# Substitutions in a minibinder against a DUF86 protein

The target was a DUF86 domain-containing protein from Thermodesulfobacteriota, possibly a single domain of it. The site was a mostly helical surface mixing aromatic, aliphatic and charged side chains.

Target sequence: MIDVCKHIVSRLNLREPNSYADCFEILGEKRIVSEENLEKYKNMVKFRNLLIHIYDTVSDKIVYQVYKERLKDFEIFIKEIKNYFKI

Starting 90-residue minibinder: PSEEERELIRRRTREITSYLLYVMSSDVSDEEATEKIKEFFREIYKELGSEGLREVIIRVMGIMAPYFGGDEEAFEAGAMSLMLLSKEVQ

Predicted complex (target, then binder):
């Protein structure tokens, strides 16, 4: 989603965004997206940014350990979420 | 799990979900939100152990799934982020 926004801004030669949320603000300014959908996109970007920050916060030791074990534990975890919510 | 434990899992799930919805529509920084989520995870781990914390995270991700807009890769990355954070606080 953010890559699509940056592509559009670049292709239309619009002002350079100074954040992911600002990128969607530019699309709203140019009326490429509706104001209602703009707020939803900004909220989704904010949530995605938080999850990226959380990932970056975790120590490399833990990431490496989970990566070594990940083929089973992570796949089981995702499967459990999808089964519980039928997604 | 006992009925008391099930109620606590439901309560903690609502607390984290409500906090995330608040963060999404507020000026709370990623750093502040991360520290608050770590605090929630530590408390849940003390109350319910690793299995209870895992159950809460599963429920939170299911409730927050619509906010990924059908992007399964983003959903799985988000689930990985929370799983990693839960192991970090244990």
């Amino acid at each position: 989603m953010i890559d699509v926004c940056k592509h559009i801004v670049s292709r239309l030669n619009l002002r350079e965004p100074n954040s992911y949320a600002d990128c969607f603000e530019i699309l709203g300014e140019k009326r490429i997206v509706s104001e209602e959908n703009l707020e939803k996109y900004k909220n989704m970007v904010k949530f995605r940014n938080l999850l990226i920050h959380i990932y970056d916060t975790v120590s490399d030791k833990i990431v490496y350990q989970v990566y070594k074990e990940r083929l089973k534990d992570f796949e089981i975890f995702i499967k459990e979420i999808k089964n519980y919510f039928k997604i | 799990p006992s009925e008391e434990e099930r109620e606590l899992i439901r309560r903690r799930t609502r607390e984290i979900t409500s906090y995330l919805l608040y963060v999404m529509s507020s000026d709370v920084s990623d750093e502040e939100a991360t520290e608050k989520i770590k605090e929630f995870f530590r408390e849940i781990y003390k109350e319910l152990g690793s299995e209870g914390l895992r159950e809460v995270i599963i429920r939170v991700m299911g409730i927050m799934a619509p906010y990924f807009g059908g992007d399964e890769e983003a959903f799985e990355a988000g689930a990985m982020s929370l799983m990693l954070l839960s192991k970090e606080v244990q």

All structures and binding outcomes here were predicted by computer, and none was measured. Each variant was built on the best design so far, called the working design, and compared with it.

## 1. Glu76Asp

Binder Glu76, in helix 4, had no assignable contacts because the model could not reliably place the starting design on the target. All told, the Glu76Asp variant was predicted to bind about the same, and it was not kept. Shortening the side chain preserved its negative charge and left the placement uncertain.

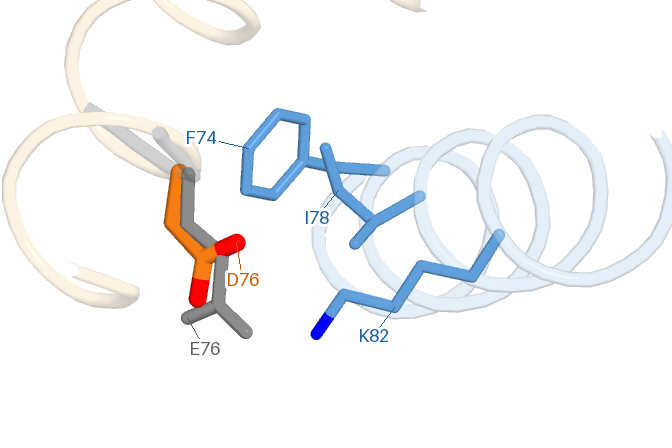
Glu76Asp near target Phe74, Ile78 and Lys82, with the old side chain gray, the new one orange and target residues blue. Throughout, dashed lines are the polar contacts of just the one model drawn; the text follows the consensus of the predictions, so the two can differ.

## 2. Asp30Met + Thr34Trp

Binder Asp30 and Thr34 sat in helix 2, with no known partners. Following Asp30Met + Thr34Trp, the complex showed impaired predicted binding, and the pair was dropped. The larger, more hydrophobic side chains yielded no dependable contacts to explain why.

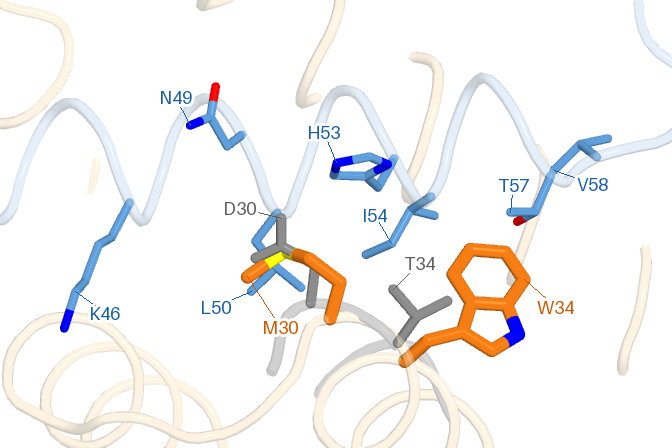
Asp30Met + Thr34Trp near target Leu50, His53, Ile54 and Thr57.

## 3. Ala65Arg + Glu72Met

Neither binder Ala65 in helix 3 nor Glu72 in helix 4 had defined contacts. When Ala65Arg + Glu72Met was introduced, predicted binding was essentially unchanged, so the working design stood. Making the binder more positive at these positions did not settle its orientation.

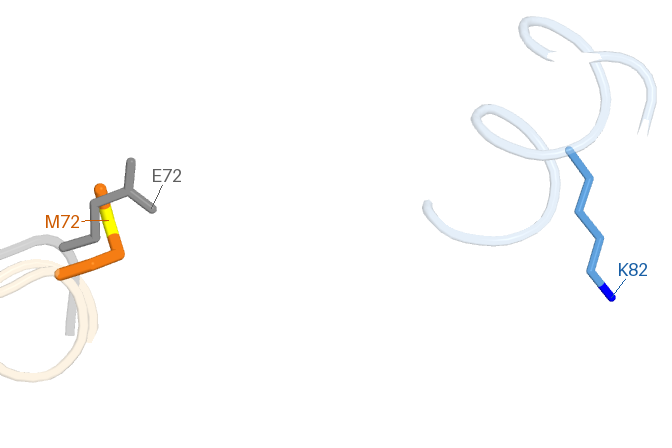
Glu72Met near target Lys82.

## 4. Ile63Phe + Ser81Asn

The partners of binder Ile63 (helix 3) and Ser81 (helix 4) were unknown. Per the model, binding after Ile63Phe + Ser81Asn moved downward, and both were discarded. Each side chain grew, but without a reliable complex neither could be blamed.

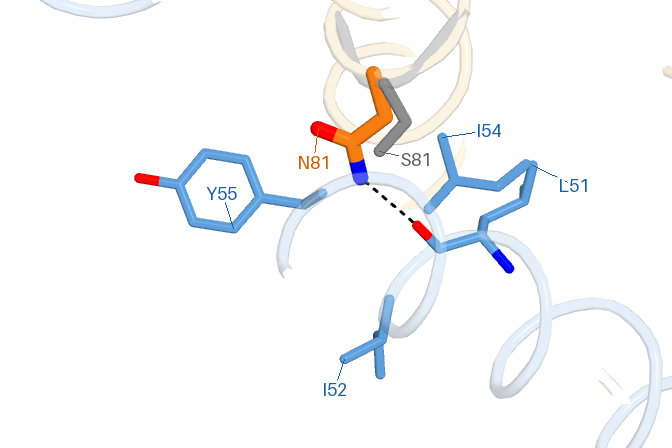
Ser81Asn near target Leu51, Ile52, Ile54 and Tyr55.

## 5. Ala33Ile + Leu85Val

Binder Ala33 in helix 2 and Leu85 in helix 4 had no established contacts. Against the working design, the Ala33Ile + Leu85Val variant lost on predicted affinity and was set aside. Placement stayed unresolved. Both new residues branch at the beta carbon, which helices tend to disfavor, so that may have contributed.

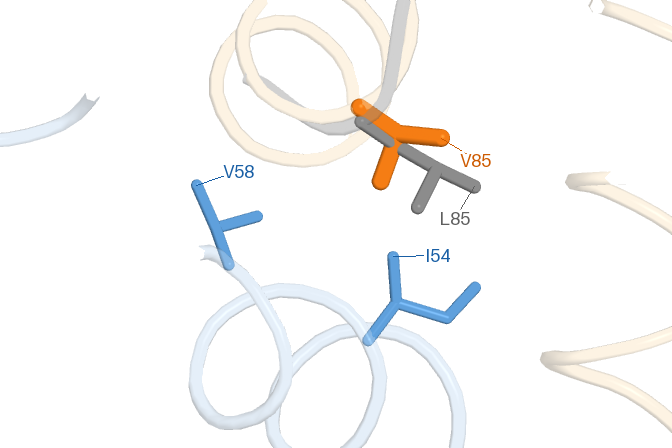
Leu85Val near target Ile54 and Val58.

## 6. Met24Phe + Ser81Trp

Binder Met24 lay in helix 1 and, like Ser81, had no assignable partner. For the Met24Phe + Ser81Trp variant, the computed strength of binding shrank, and it was not retained. The added aromatic bulk produced no trustworthy interface from which to read a cause.

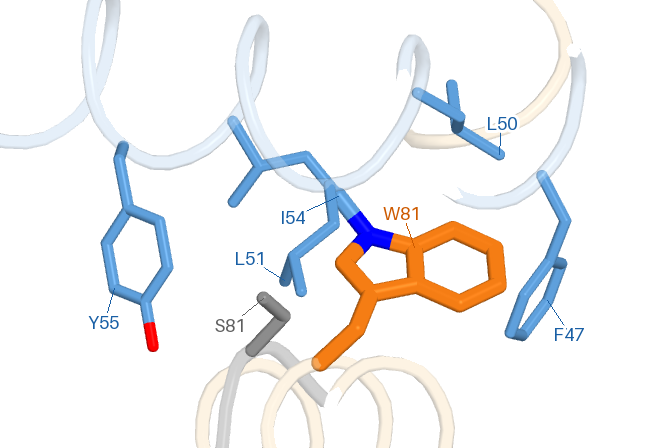
Ser81Trp near target Phe47, Leu51, Ile54 and Tyr55.

## 7. Tyr67Phe

What binder Tyr67 in helix 3 touched was uncertain. All told, the Tyr67Phe variant was predicted to bind much as before, and tyrosine stayed. Removing the hydroxyl left the complex unresolved, so the tie said little about the ring's role.

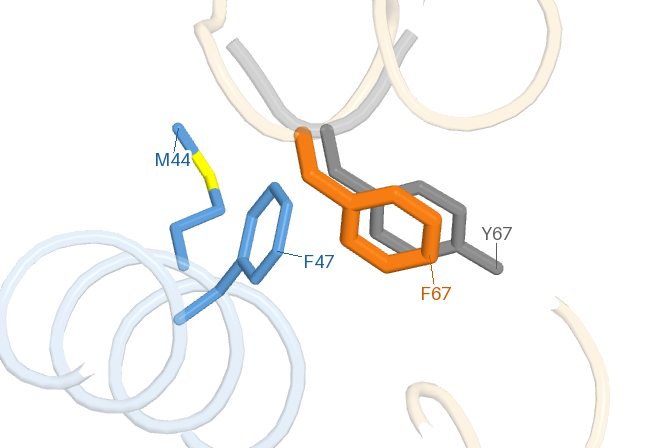
Tyr67Phe near target Met44 and Phe47.

## 8. Leu84Tyr

Binder Leu84, in helix 4, also lacked defined contacts. Following Leu84Tyr, the modelled complex showed impaired binding, so leucine remained. A larger, more polar ring may have fitted poorly, though no reliable structure supported that reading.

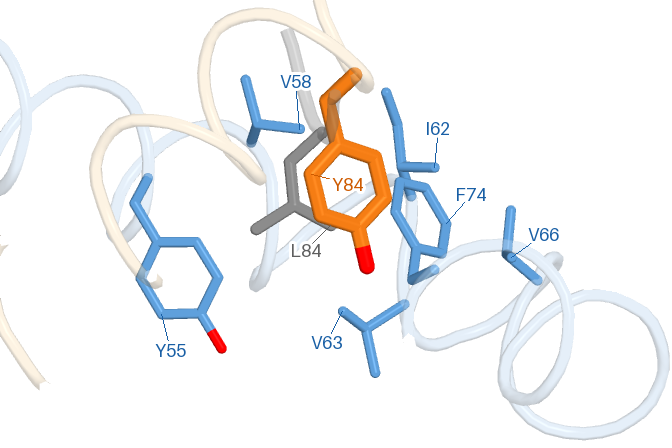
Leu84Tyr near target Tyr55, Val58, Ile62, Val63 and Val66.

## 9. Asp30Asn + Glu76Arg

Binder Asp30 and Glu76 were both acidic, with no settled partners. When Asp30Asn + Glu76Arg was introduced, predicted binding improved greatly, and this became the working design.

The binder now took a well-defined position. Asn30 rested against target Leu50 and His53, while Arg76 lay against target Phe74 and formed a salt bridge with Glu75. Reversing the charge at 76 plausibly turned repulsion into attraction, although this variant alone could not separate the substitutions.

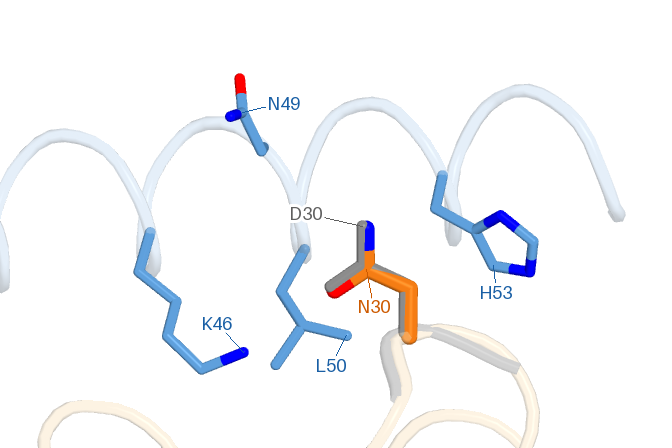
Asp30Asn near target Lys46, Asn49, Leu50 and His53.

## 10. Glu55Trp + Arg76Leu

Binder Glu55 in helix 3 only grazed target Tyr84, whereas Arg76 engaged target Phe74 and Glu75. Per the model, binding after Glu55Trp + Arg76Leu moved sharply downward, and the pair was rejected.

Trp55 found no stable partner, and Leu76 leaned on target Lys82. Despite new packing elsewhere, binder Arg59 lost its hydrogen bond to target Tyr84, and binder Met61 left target Ile81. Losing the salt bridge was a plausible cause, but the tryptophan could also have mattered.

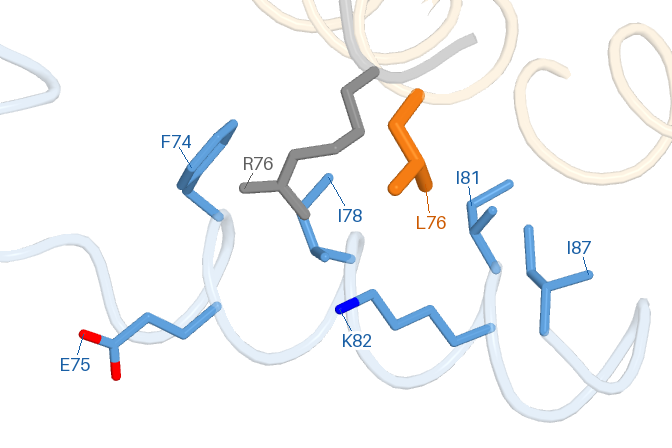
Arg76Leu near target Phe74, Glu75, Ile78 and Lys82.

## 11. Asn30Asp

Binder Asn30 lay against target Leu50 and His53. Against the working design, the Asn30Asp variant tied on predicted affinity, and asparagine was retained.

Asp30 touched the same residues, suggesting that charge mattered little here. This reversion also left Glu76Arg as the only difference from the start, pointing to the arginine as the source of the large gain in variant 9.

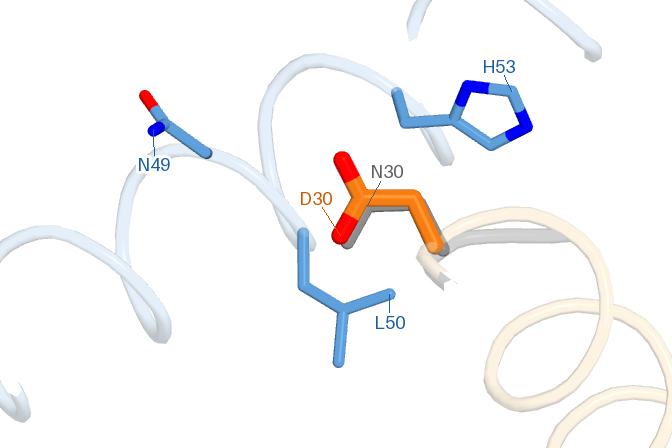
Asn30Asp near target Asn49, Leu50 and His53.

## 12. Met24Val + Ser81Met

Binder Met24 contacted target Asn43 and Phe47. Binder Ser81 nestled among target Leu51, Ile54 and Tyr55, hydrogen bonding to the Leu51 backbone. For the Met24Val + Ser81Met variant, the predicted strength of binding shrank, and it was dropped.

Val24 kept the same partners, but Met81 lost the hydrogen bond and traded target Ile54 for Ile52. Binder Arg54 also lost its salt bridge to target Asp73. Asparagine, tryptophan and methionine at 81 had each appeared in a losing pair, hinting at limited room, though none was tested alone.

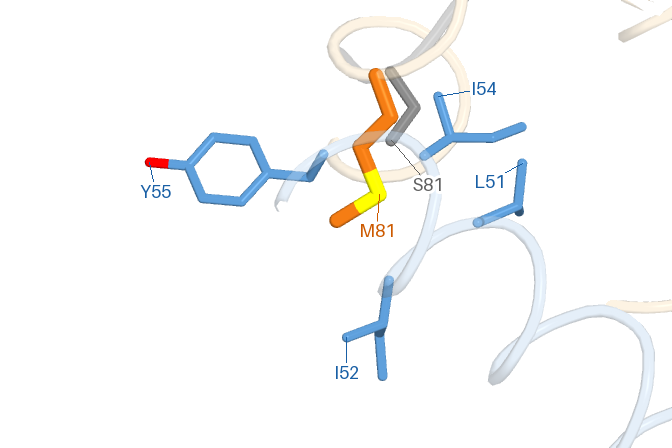
Ser81Met near target Leu51, Ile52, Ile54 and Tyr55.

## 13. Arg76Trp + Met80Leu

Binder Arg76 met target Phe74 and Glu75, while nearby Met80 reached target Tyr55, Val66 and Phe74. All told, the Arg76Trp + Met80Leu variant was predicted to bind more weakly and was discarded.

Trp76 contacted target Ile78, Ile81 and Lys82 but could not form the salt bridge. Leu80 kept only Phe74. The target's Asp73 and Tyr84 also lost their polar links to binder Arg54 and Arg59. Either the missing charge or leucine's shorter reach could have been responsible.

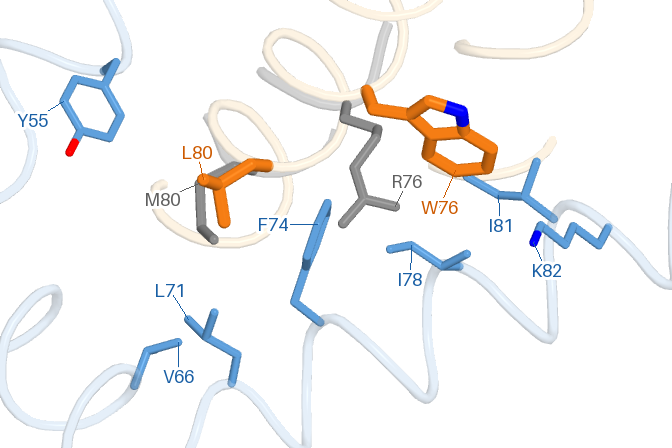
Arg76Trp + Met80Leu near target Tyr55, Val66, Phe74, Ile78 and Lys82.

## 14. Glu31Ala + Met83Tyr

Binder Glu31 in helix 2 brushed target His53, and Met83 in helix 4 sat against target Val66, Phe74 and Phe77. Following Glu31Ala + Met83Tyr, the complex showed improved predicted binding, and both were carried forward.

Ala31 remained peripheral. Tyr83 kept methionine's partners and added packing and a hydrogen bond with target Asp73, while binder Arg76 slipped off target Phe74. A ring with a polar tip seemed well suited to an aromatic patch edged by an acid, but its contribution was not isolated.

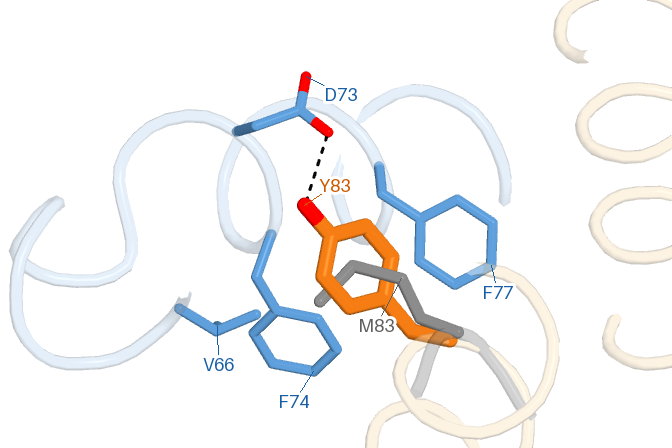
Met83Tyr near target Val66, Asp73, Phe74 and Phe77.

## 15. Lys87Leu

Binder Lys87, near the end of helix 4, made only glancing contact with target Ile62 and Asp73. When Lys87Leu was introduced, predicted binding improved, and leucine joined the working design.

Leu87 settled against target Arg70, and binder Leu84 gained contact with target Ile62. Leucine probably suited the arginine's aliphatic stem while removing a like charge from its neighborhood.

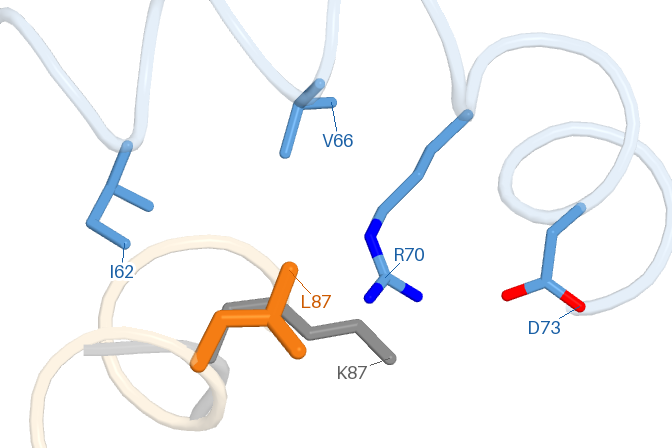
Lys87Leu near target Ile62, Val66, Arg70 and Asp73.

## 16. Arg54Tyr

Binder Arg54 in helix 3 formed salt bridges with target Asp73 and Glu80 and lay against Phe77. Per the model, binding after Arg54Tyr moved downward, so arginine stayed.

Tyr54 retained only Phe77, and binder Tyr83 lost its hold on target Asp73. New packing against target Ile62 evidently did not compensate. A neutral ring apparently could not replace a positive charge between these acids.

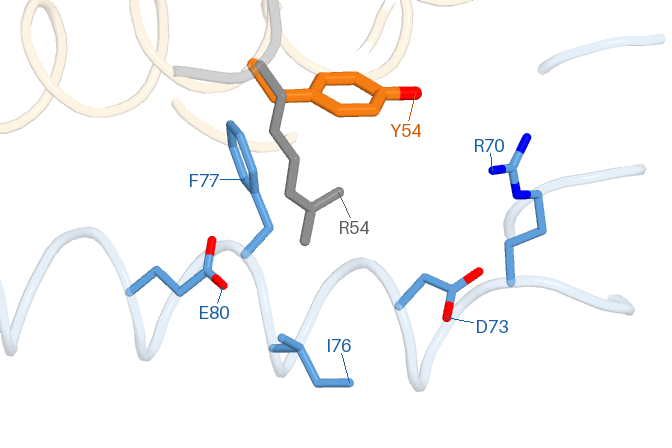
Arg54Tyr near target Asp73, Phe77 and Glu80.

## The best design and what the target wants

The best design was variant 15, carrying Asp30Asn + Glu31Ala + Glu76Arg + Met83Tyr + Lys87Leu. It had a confidently modelled interface and was predicted to bind far better than the start.

Final sequence: PSEEERELIRRRTREITSYLLYVMSSDVSNAEATEKIKEFFREIYKELGSEGLREVIIRVMGIMAPYFGGDEEAFRAGAMSLYLLSLEVQ

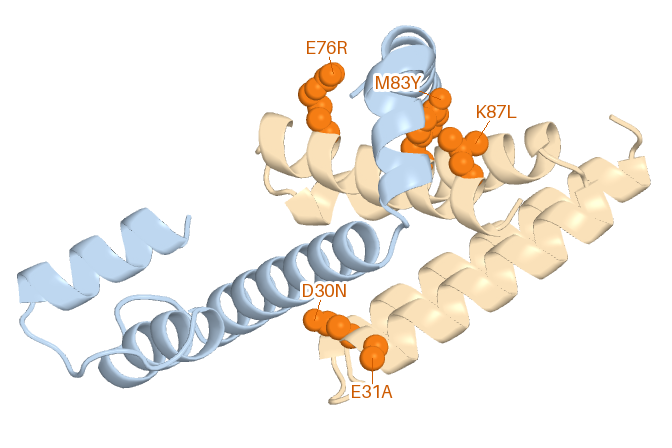
The final complex, with the target pale blue, the binder pale orange and side chains that differ from the start as orange spheres.

The predictions favored arginine at binder 76, facing target Glu75, and at binder 54, facing target Asp73 and Glu80. Between the charged contacts, they favored hydrophobic packing from helix 4: Met80 and Leu84 against target Tyr55 and Val66, and Leu87 against target Arg70. Tyr83, adopted together with Ala31, combined aromatic packing with a hydrogen bond to target Asp73. Small, polar Ser81 suited the backbone of target Leu51.

Binder Leu20, Met24, Met64, Tyr67 and Phe68 also surrounded target Phe47 in the model, although their individual importance was not established. Binder position 30 accepted either asparagine or aspartate.

The predictions argued against an acid at binder 76, tyrosine at 54 and, less firmly, tyrosine at 84. On evidence from paired substitutions only, they also disfavored hydrophobic replacements at 76 and larger side chains at 81.